# Minibinder variants against a YkgJ family cysteine cluster protein

The target is a YkgJ family cysteine cluster protein from Methanocalculus.

Target sequence: MAFECNQCGDCCSHLGLVHRIIQDLGDHRYVVRNEYTGERTTVTVAPGMLSLFNDRRTLVDRPEACPFFRFARENGKGYCCVHATRPEICRDYGCWRILILDRDGRRVGRIMASRHLASEDSDLLRLFREEMALHAELSDSEWDRVIIRMVHAAGYRVCR

Starting binder: NLRHVNIEGLSKAESRRLGQALLRESQRIANRLSGGDQMRAMFGIFALREFLANVDAMSPEERQENLRRIHDLYLRVFRKQ

Backbone model:
Amino acid sequence: MAFECNQCGDCCSHLGLVHRIIQDLGDHRYVVRNEYTGERTTVTVAPGMLSLFNDRRTLVDRPEACPFFRFARENGKGYCCVHATRPEICRDYGCWRILILDRDGRRVGRIMASRHLASEDSDLLRLFREEMALHAELSDSEWDRVIIRMVHAAGYRVCR
Amino acid sequence: NLRHVNIEGLSKAESRRLGQALLRESQRIANRLSGGDQMRAMFGIFALREFLANVDAMSPEERQENLRRIHDLYLRVFRKQ
């Protein structure tokens, strides 16, 4: 299964300190600097996203949000208003390294690049807490092998 | 140690070794962060990996400037406790 964003807004709500608008080019185009890498990207607010982009509620509610991020009122999903032209880091960022599914194929957890488990499945959270400290010194590949074995043994499925 | 390391005038090999050490420690710290700090930390780890991927192709001036940037990033994102 290829990476697919859940539009939960967890990362984009905190990227305003990473992505900074340094120039307004007109016609809904901007130059954005990645404050971590120095990369500059010209982005365009998609025409279909202009109404949402002009709704500033998300930025009031989440002052650390990326300047192009919005929650839509009608469905509660998060949207990147410049998705088609977004900076390279946003194209390359996978919010999960390992996707964890239950036996019915439902997404129940995801393991991030930082080794953090994002989940609401209480059994999975408990399993992870019990094992996490024991493997802190492993390389990422060794750690992944151990964790995948552990969750398989507990009856979950893994997608990479 | 990594908070106070000398980053000026390093060779290419020294810069690579320092970048690798910064990445390893940043990953360890990120495992203990939560919320917005953790989300930004994942982007910071990406930036450290980009430095390492490009360091051999950088001019000495580029390398020094990028090393200052990633060291400052490390201090701001991973050592701000």

All structures and binding outcomes here are computed predictions, with no measurements behind them.

## 1. G36S/F43W

For G36S/F43W, predicted binding worsens relative to the starting design, which remains the parent. In the parent's helix 2, Gly36 grazes target His14, while Phe43 sits against target Leu15, Tyr36, Ile89 and Tyr93. The variant cannot be placed reliably on the target. Both replacements add bulk and may crowd the interface, but their effects cannot be separated.

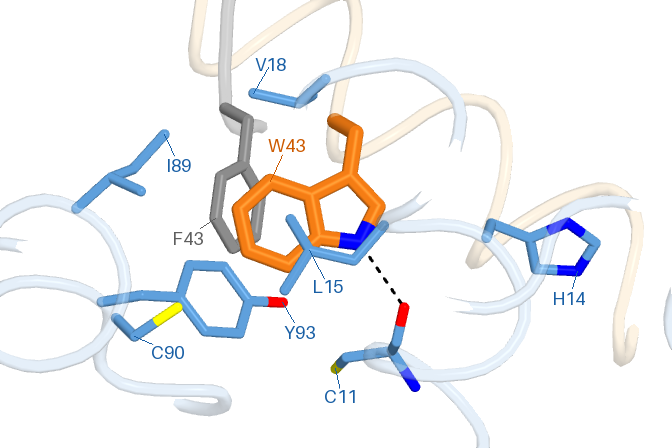
F43W near target Leu15, Ile89 and Tyr93, with the old side chain gray, the new one orange and target residues blue. Only one of the repeated predictions is pictured each time, with dashes for its possible hydrogen bonds; only those that persist from model to model count as bonds in the text.

## 2. Q27E/R69K

The Q27E/R69K variant underperforms the parent in modelled binding and is dropped. Binder Gln27, in helix 1, hydrogen-bonds to target Asp140, and binder Arg69, in helix 3, to the backbone of target Thr37. The variant's pose is uncertain. Glutamate might repel the aspartate, or lysine might replace arginine's hydrogen bonding poorly.

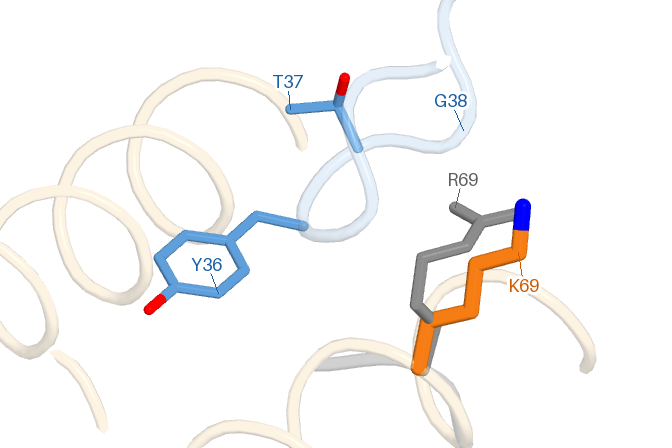
R69K, with the variant overlaid on the parent's pose, beside target Tyr36, Thr37 and Gly38.

## 3. M39I

The predicted effect of M39I on binding is favorable, and this design becomes the parent. Binder Met39, in helix 2, lies against target Asp10, Cys11 and His14, and isoleucine keeps the cysteine and histidine contacts. Elsewhere, binder Arg69 gains packing with target Tyr36 and Gly38, while binder Gln27 and Arg49 let go of target Asp140. A shorter, less flexible hydrophobic side chain may suit this spot, although the contacts alone do not explain the gain.

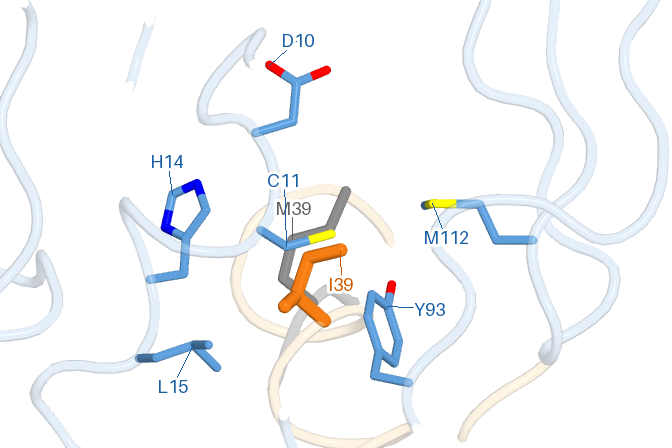
M39I near target Asp10, Cys11 and His14.

## 4. F43G/N66F

Consider F43G/N66F: it greatly hurts predicted binding and is not kept. Binder Phe43 rests among target Leu15, Val18, Tyr36, Ile89 and Tyr93, whereas binder Asn66, in helix 3, only brushes target Thr37. No dependable pose emerges. Glycine removes the ring and tends to destabilize helices, a plausible cause, though N66F may contribute.

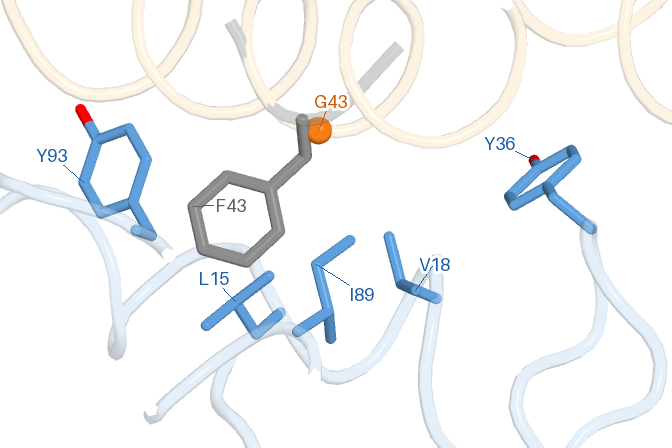
F43G among target Leu15, Val18, Tyr36, Ile89 and Tyr93.

## 5. R40H/V77I

In the R40H/V77I variant, the binder's computed hold on the target is much weaker, so the parent stays. Binder Arg40, in helix 2, forms a salt bridge with target Glu64, hydrogen-bonds to the backbone of target His14 and leans on target Leu17. Binder Val77, in helix 3, touches target Tyr36. The variant has no trustworthy pose. Histidine, shorter and mostly neutral, is unlikely to reproduce the arginine's contacts, but neither mutation is tested alone.

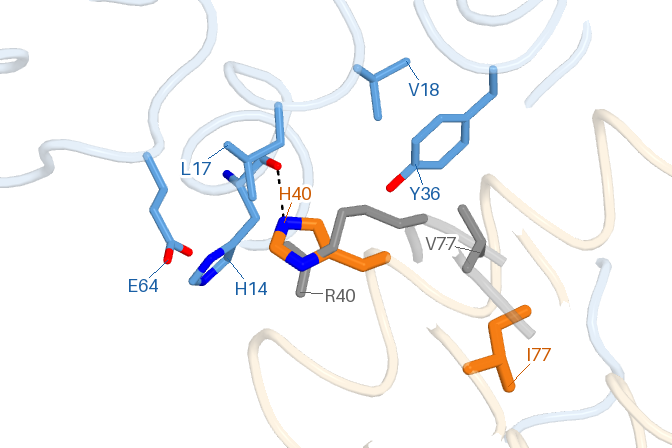
R40H/V77I with target His14, Leu17, Tyr36 and Glu64.

## 6. S34L/R40F

With S34L/R40F, predicted binding worsens sharply, and the pair is discarded. Binder Ser34 lies in a loop without lasting target contact, and the variant's placement is unresolved. Phenylalanine at binder position 40 can offer neither a charge to target Glu64 nor a side-chain hydrogen bond to target His14. That may explain the loss, though the loop mutation could also matter.

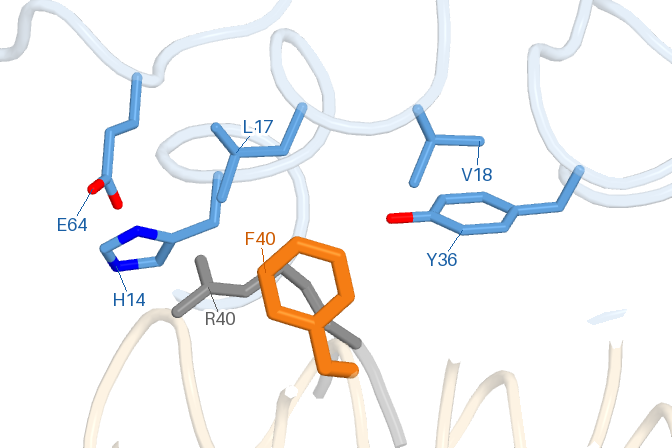
R40F near target His14, Leu17 and Glu64.

## 7. R40K

The R40K variant falls far short of the parent in predicted binding and is set aside. Binder Lys40 keeps the salt bridge to target Glu64, but loses the backbone hydrogen bond to target His14 and the packing against target Leu17. In this parent, positive charge alone appears insufficient to replace arginine's broad, flat guanidinium group.

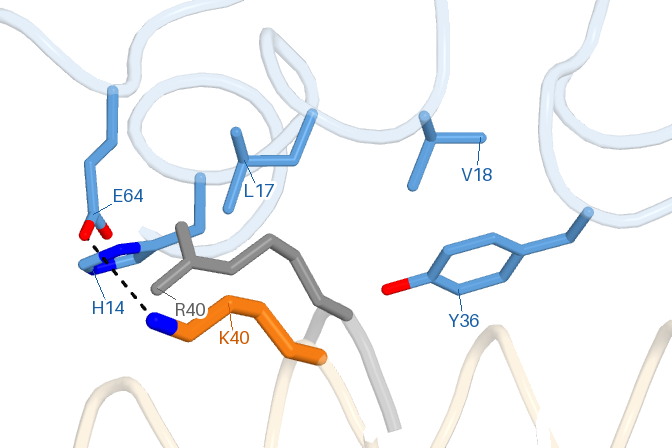
R40K beside target His14, Leu17 and Glu64.

## 8. A47L

The computed effect of A47L on binding is roughly neutral, so alanine stays. Binder Ala47, in helix 2, touches target Tyr36, and leucine also reaches target Thr37 and Ile89. The pose shifts: binder Arg40 gains contacts with target Val18 and Tyr36, and binder Arg49 pairs with target Asp140, but binder Arg69 loses its packing against target Tyr36 and Gly38. These changes may offset one another.

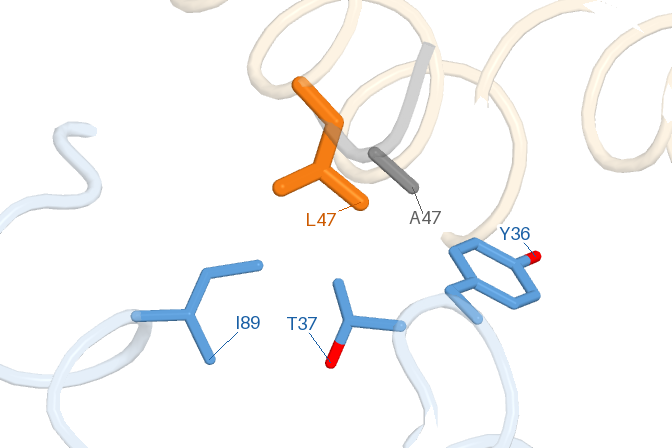
A47L with target Tyr36, Thr37 and Ile89.

## 9. F46L

Take F46L: it helps predicted binding and joins M39I in the parent. Binder Phe46, in helix 2, contacts target Ile89 and Asp92. Leucine keeps the isoleucine contact and trades the aspartate for target Tyr93. The smaller side chain plausibly fits better between two largely nonpolar partners than the ring does beside a carboxylate.

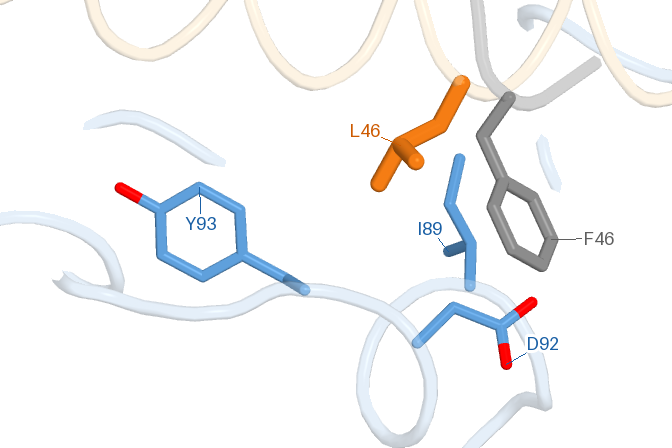
F46L near target Ile89, Asp92 and Tyr93.

## 10. F51R

In the F51R variant, the modelled hold on the target is weaker, and the parent stands. Binder Phe51, in helix 2, has no consistent target contact, while arginine hydrogen-bonds to the backbone of target Thr37. However, binder Arg69 loses its own bond to that backbone, and both it and binder Ala47 lose packing with target Tyr36. The new contact seems to come at the expense of existing ones.

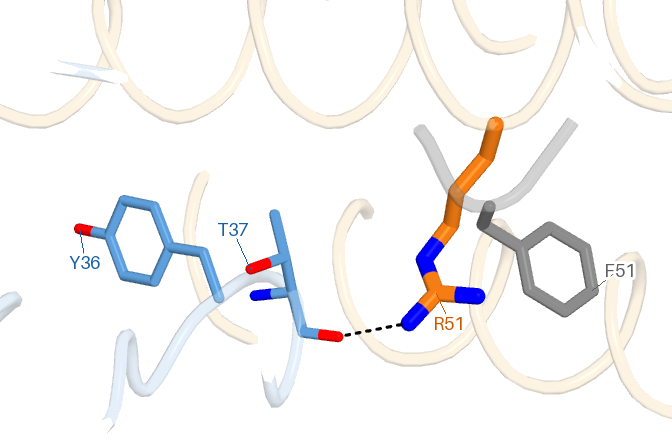
F51R beside target Tyr36 and Thr37.

## 11. V77K

For V77K, predicted binding worsens, so valine is retained. Binder Val77 rests against target Tyr36, whereas lysine finds no stable partner. Binder Arg69 also loses contact with target Gly38. A compact nonpolar side chain probably suits the tyrosine ring better here than a flexible, charged one.

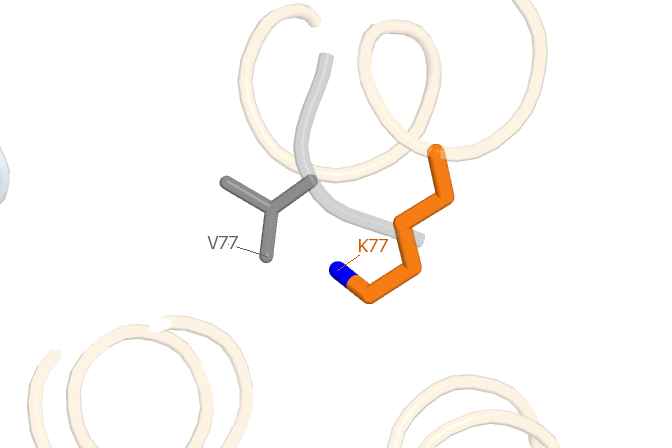
V77K, with the parent overlaid on the new pose and no target residue near enough to draw.

## 12. R40P

The R40P variant greatly underperforms the parent in computed binding and is not adopted. Binder Pro40 touches target His14 and makes a backbone hydrogen bond to target Tyr36, but the arginine's salt bridge and its bond to target His14 disappear. Binder Ile39 and Phe43 gain some packing, while binder Arg69 loses its bond to target Thr37 and binder Val77 leaves target Tyr36. The cost may reflect losses spread across both helices.

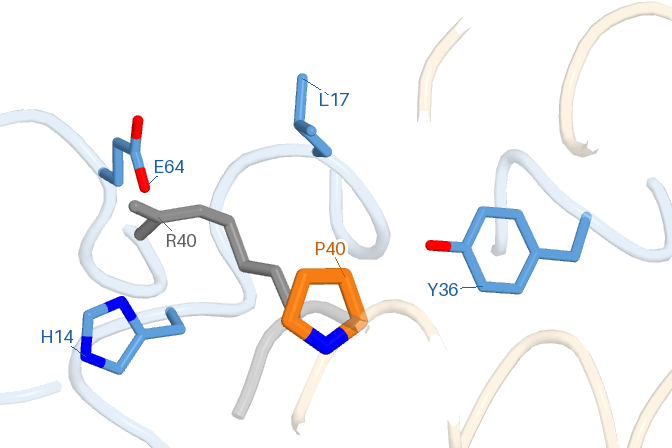
R40P with target His14, Leu17, Tyr36 and Glu64.

## 13. E50K

The predicted effect of E50K on binding is essentially null, and the parent is unchanged. Binder Glu50, in helix 2, sits near the like-charged target Glu39, whereas lysine forms salt bridges with target Glu39 and Glu88. The contacts do not explain the lack of gain, though salt bridges often contribute little when water competes for the charges.

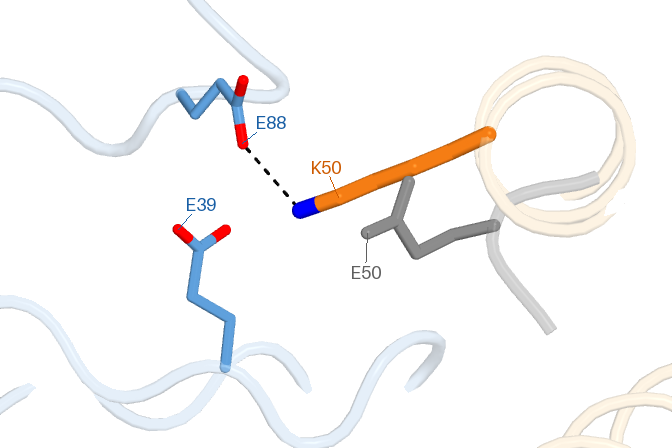
E50K near target Glu39 and Glu88.

## 14. F51R/R76E

Consider F51R/R76E: it helps predicted binding, and both mutations enter the parent. In a shifted pose, binder Arg51 lies against target Thr37 and forms a salt bridge with target Glu39. In helix 3, binder Arg76 only skims target Glu35 and Tyr36, whereas Glu76 packs against that tyrosine and hydrogen-bonds to it.

Binder Arg40, Ala47 and Leu48 gain contacts with target Val18, Ile89 and Thr37, respectively. Binder Phe43 and Ala47 leave target Tyr36, and binder Glu50 is no longer close to target Glu39. Since F51R alone is unfavorable in the same parent, adding R76E reverses its outcome, perhaps by enabling this pose. Whether R76E helps by itself is unknown.

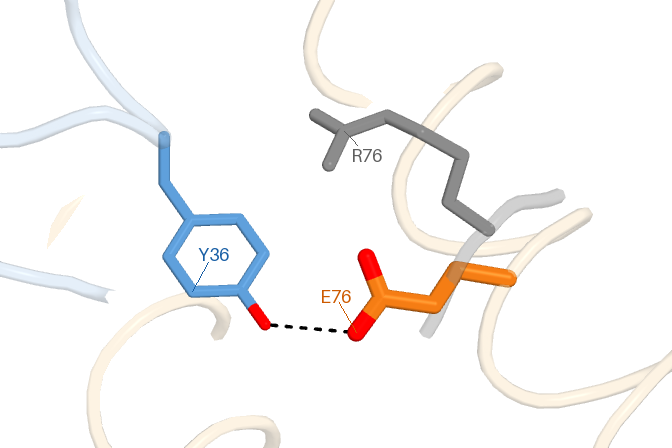
R76E beside target Tyr36, with the parent overlaid on the new pose.

## 15. F43S

In the F43S variant, the expected hold on the target is far weaker, so phenylalanine stays. Binder Phe43 nestles against target Leu15, Ile89 and Tyr93, and with serine no reliable pose is found. A small polar side chain presumably leaves this hydrophobic patch uncovered.

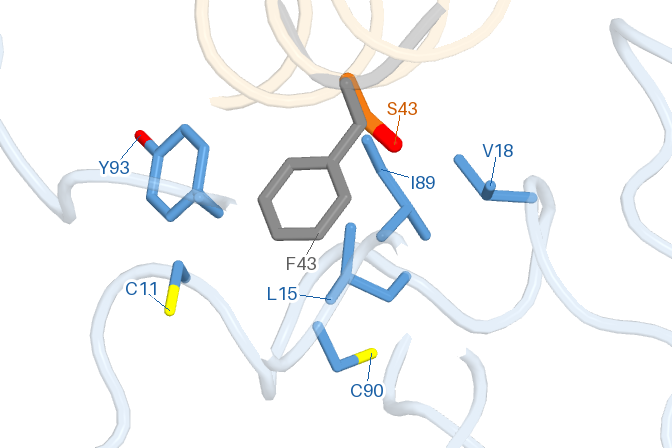
F43S, with the variant overlaid on the parent's pose, near target Leu15, Ile89 and Tyr93.

## 16. R40P

With R40P in the current parent, predicted binding holds about level, and arginine is kept. Binder Pro40 touches target His14 and Leu17, giving up the hydrogen bond to the histidine's backbone and the contacts with target Val18 and Glu64. The same mutation is very costly in design 12. The interface with F51R/R76E may depend less on binder Arg40, so tolerance of a mutation can change with its background.

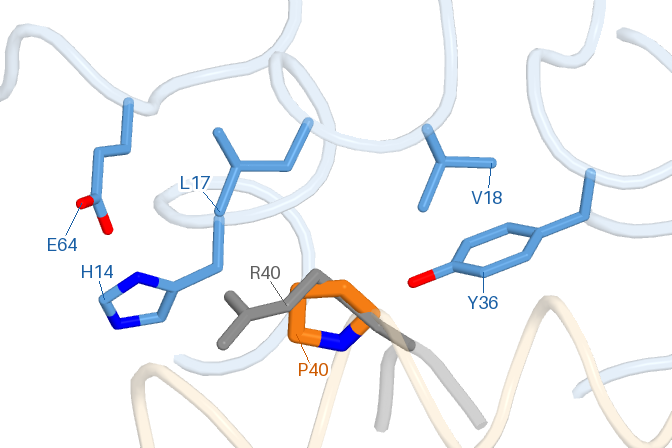
R40P near target His14, Leu17, Val18 and Glu64.

## Best design

The best design carries M39I/F46L/F51R/R76E. It has a confidently modelled interface and is predicted to bind far better than the start.

Final binder: NLRHVNIEGLSKAESRRLGQALLRESQRIANRLSGGDQIRAMFGILALRERLANVDAMSPEERQENLRRIHDLYLEVFRKQ

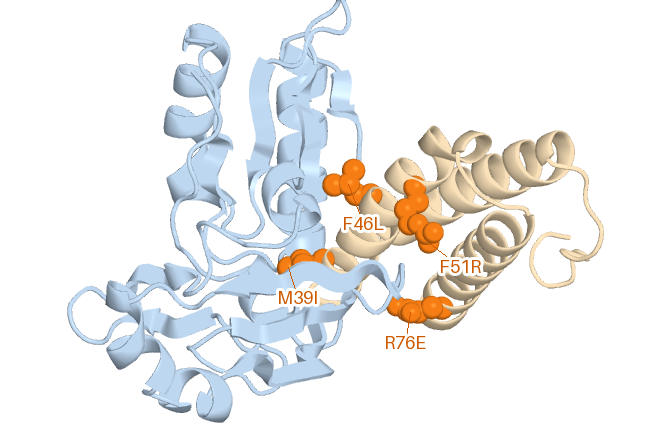
The final complex, with the target pale blue, the binder pale orange and side chains that differ from the start as orange spheres.

## What the target wants from a binder

The predictions favor a hydrophobic face on binder helix 2: Ile39 against target Cys11 and His14, Phe43 against target Leu15, Ile89 and Tyr93, and Leu46 against target Ile89 and Tyr93. At binder position 40 they favor arginine, which reaches both target Glu64 and the backbone of target His14. Proline matches it only with F51R/R76E present.

Around target Tyr36 to Glu39, they favor binder Arg51 together with Glu76, supplying a salt bridge and a hydrogen bond. Binder Arg69 also bonds to the target backbone there, and binder Leu73 lies against the tyrosine.

They argue against a small polar residue at binder position 43, lysine at 40 or 77, and F51R without R76E. Extra bulk at binder position 47 and charge reversal at 50 bring no clear predicted benefit.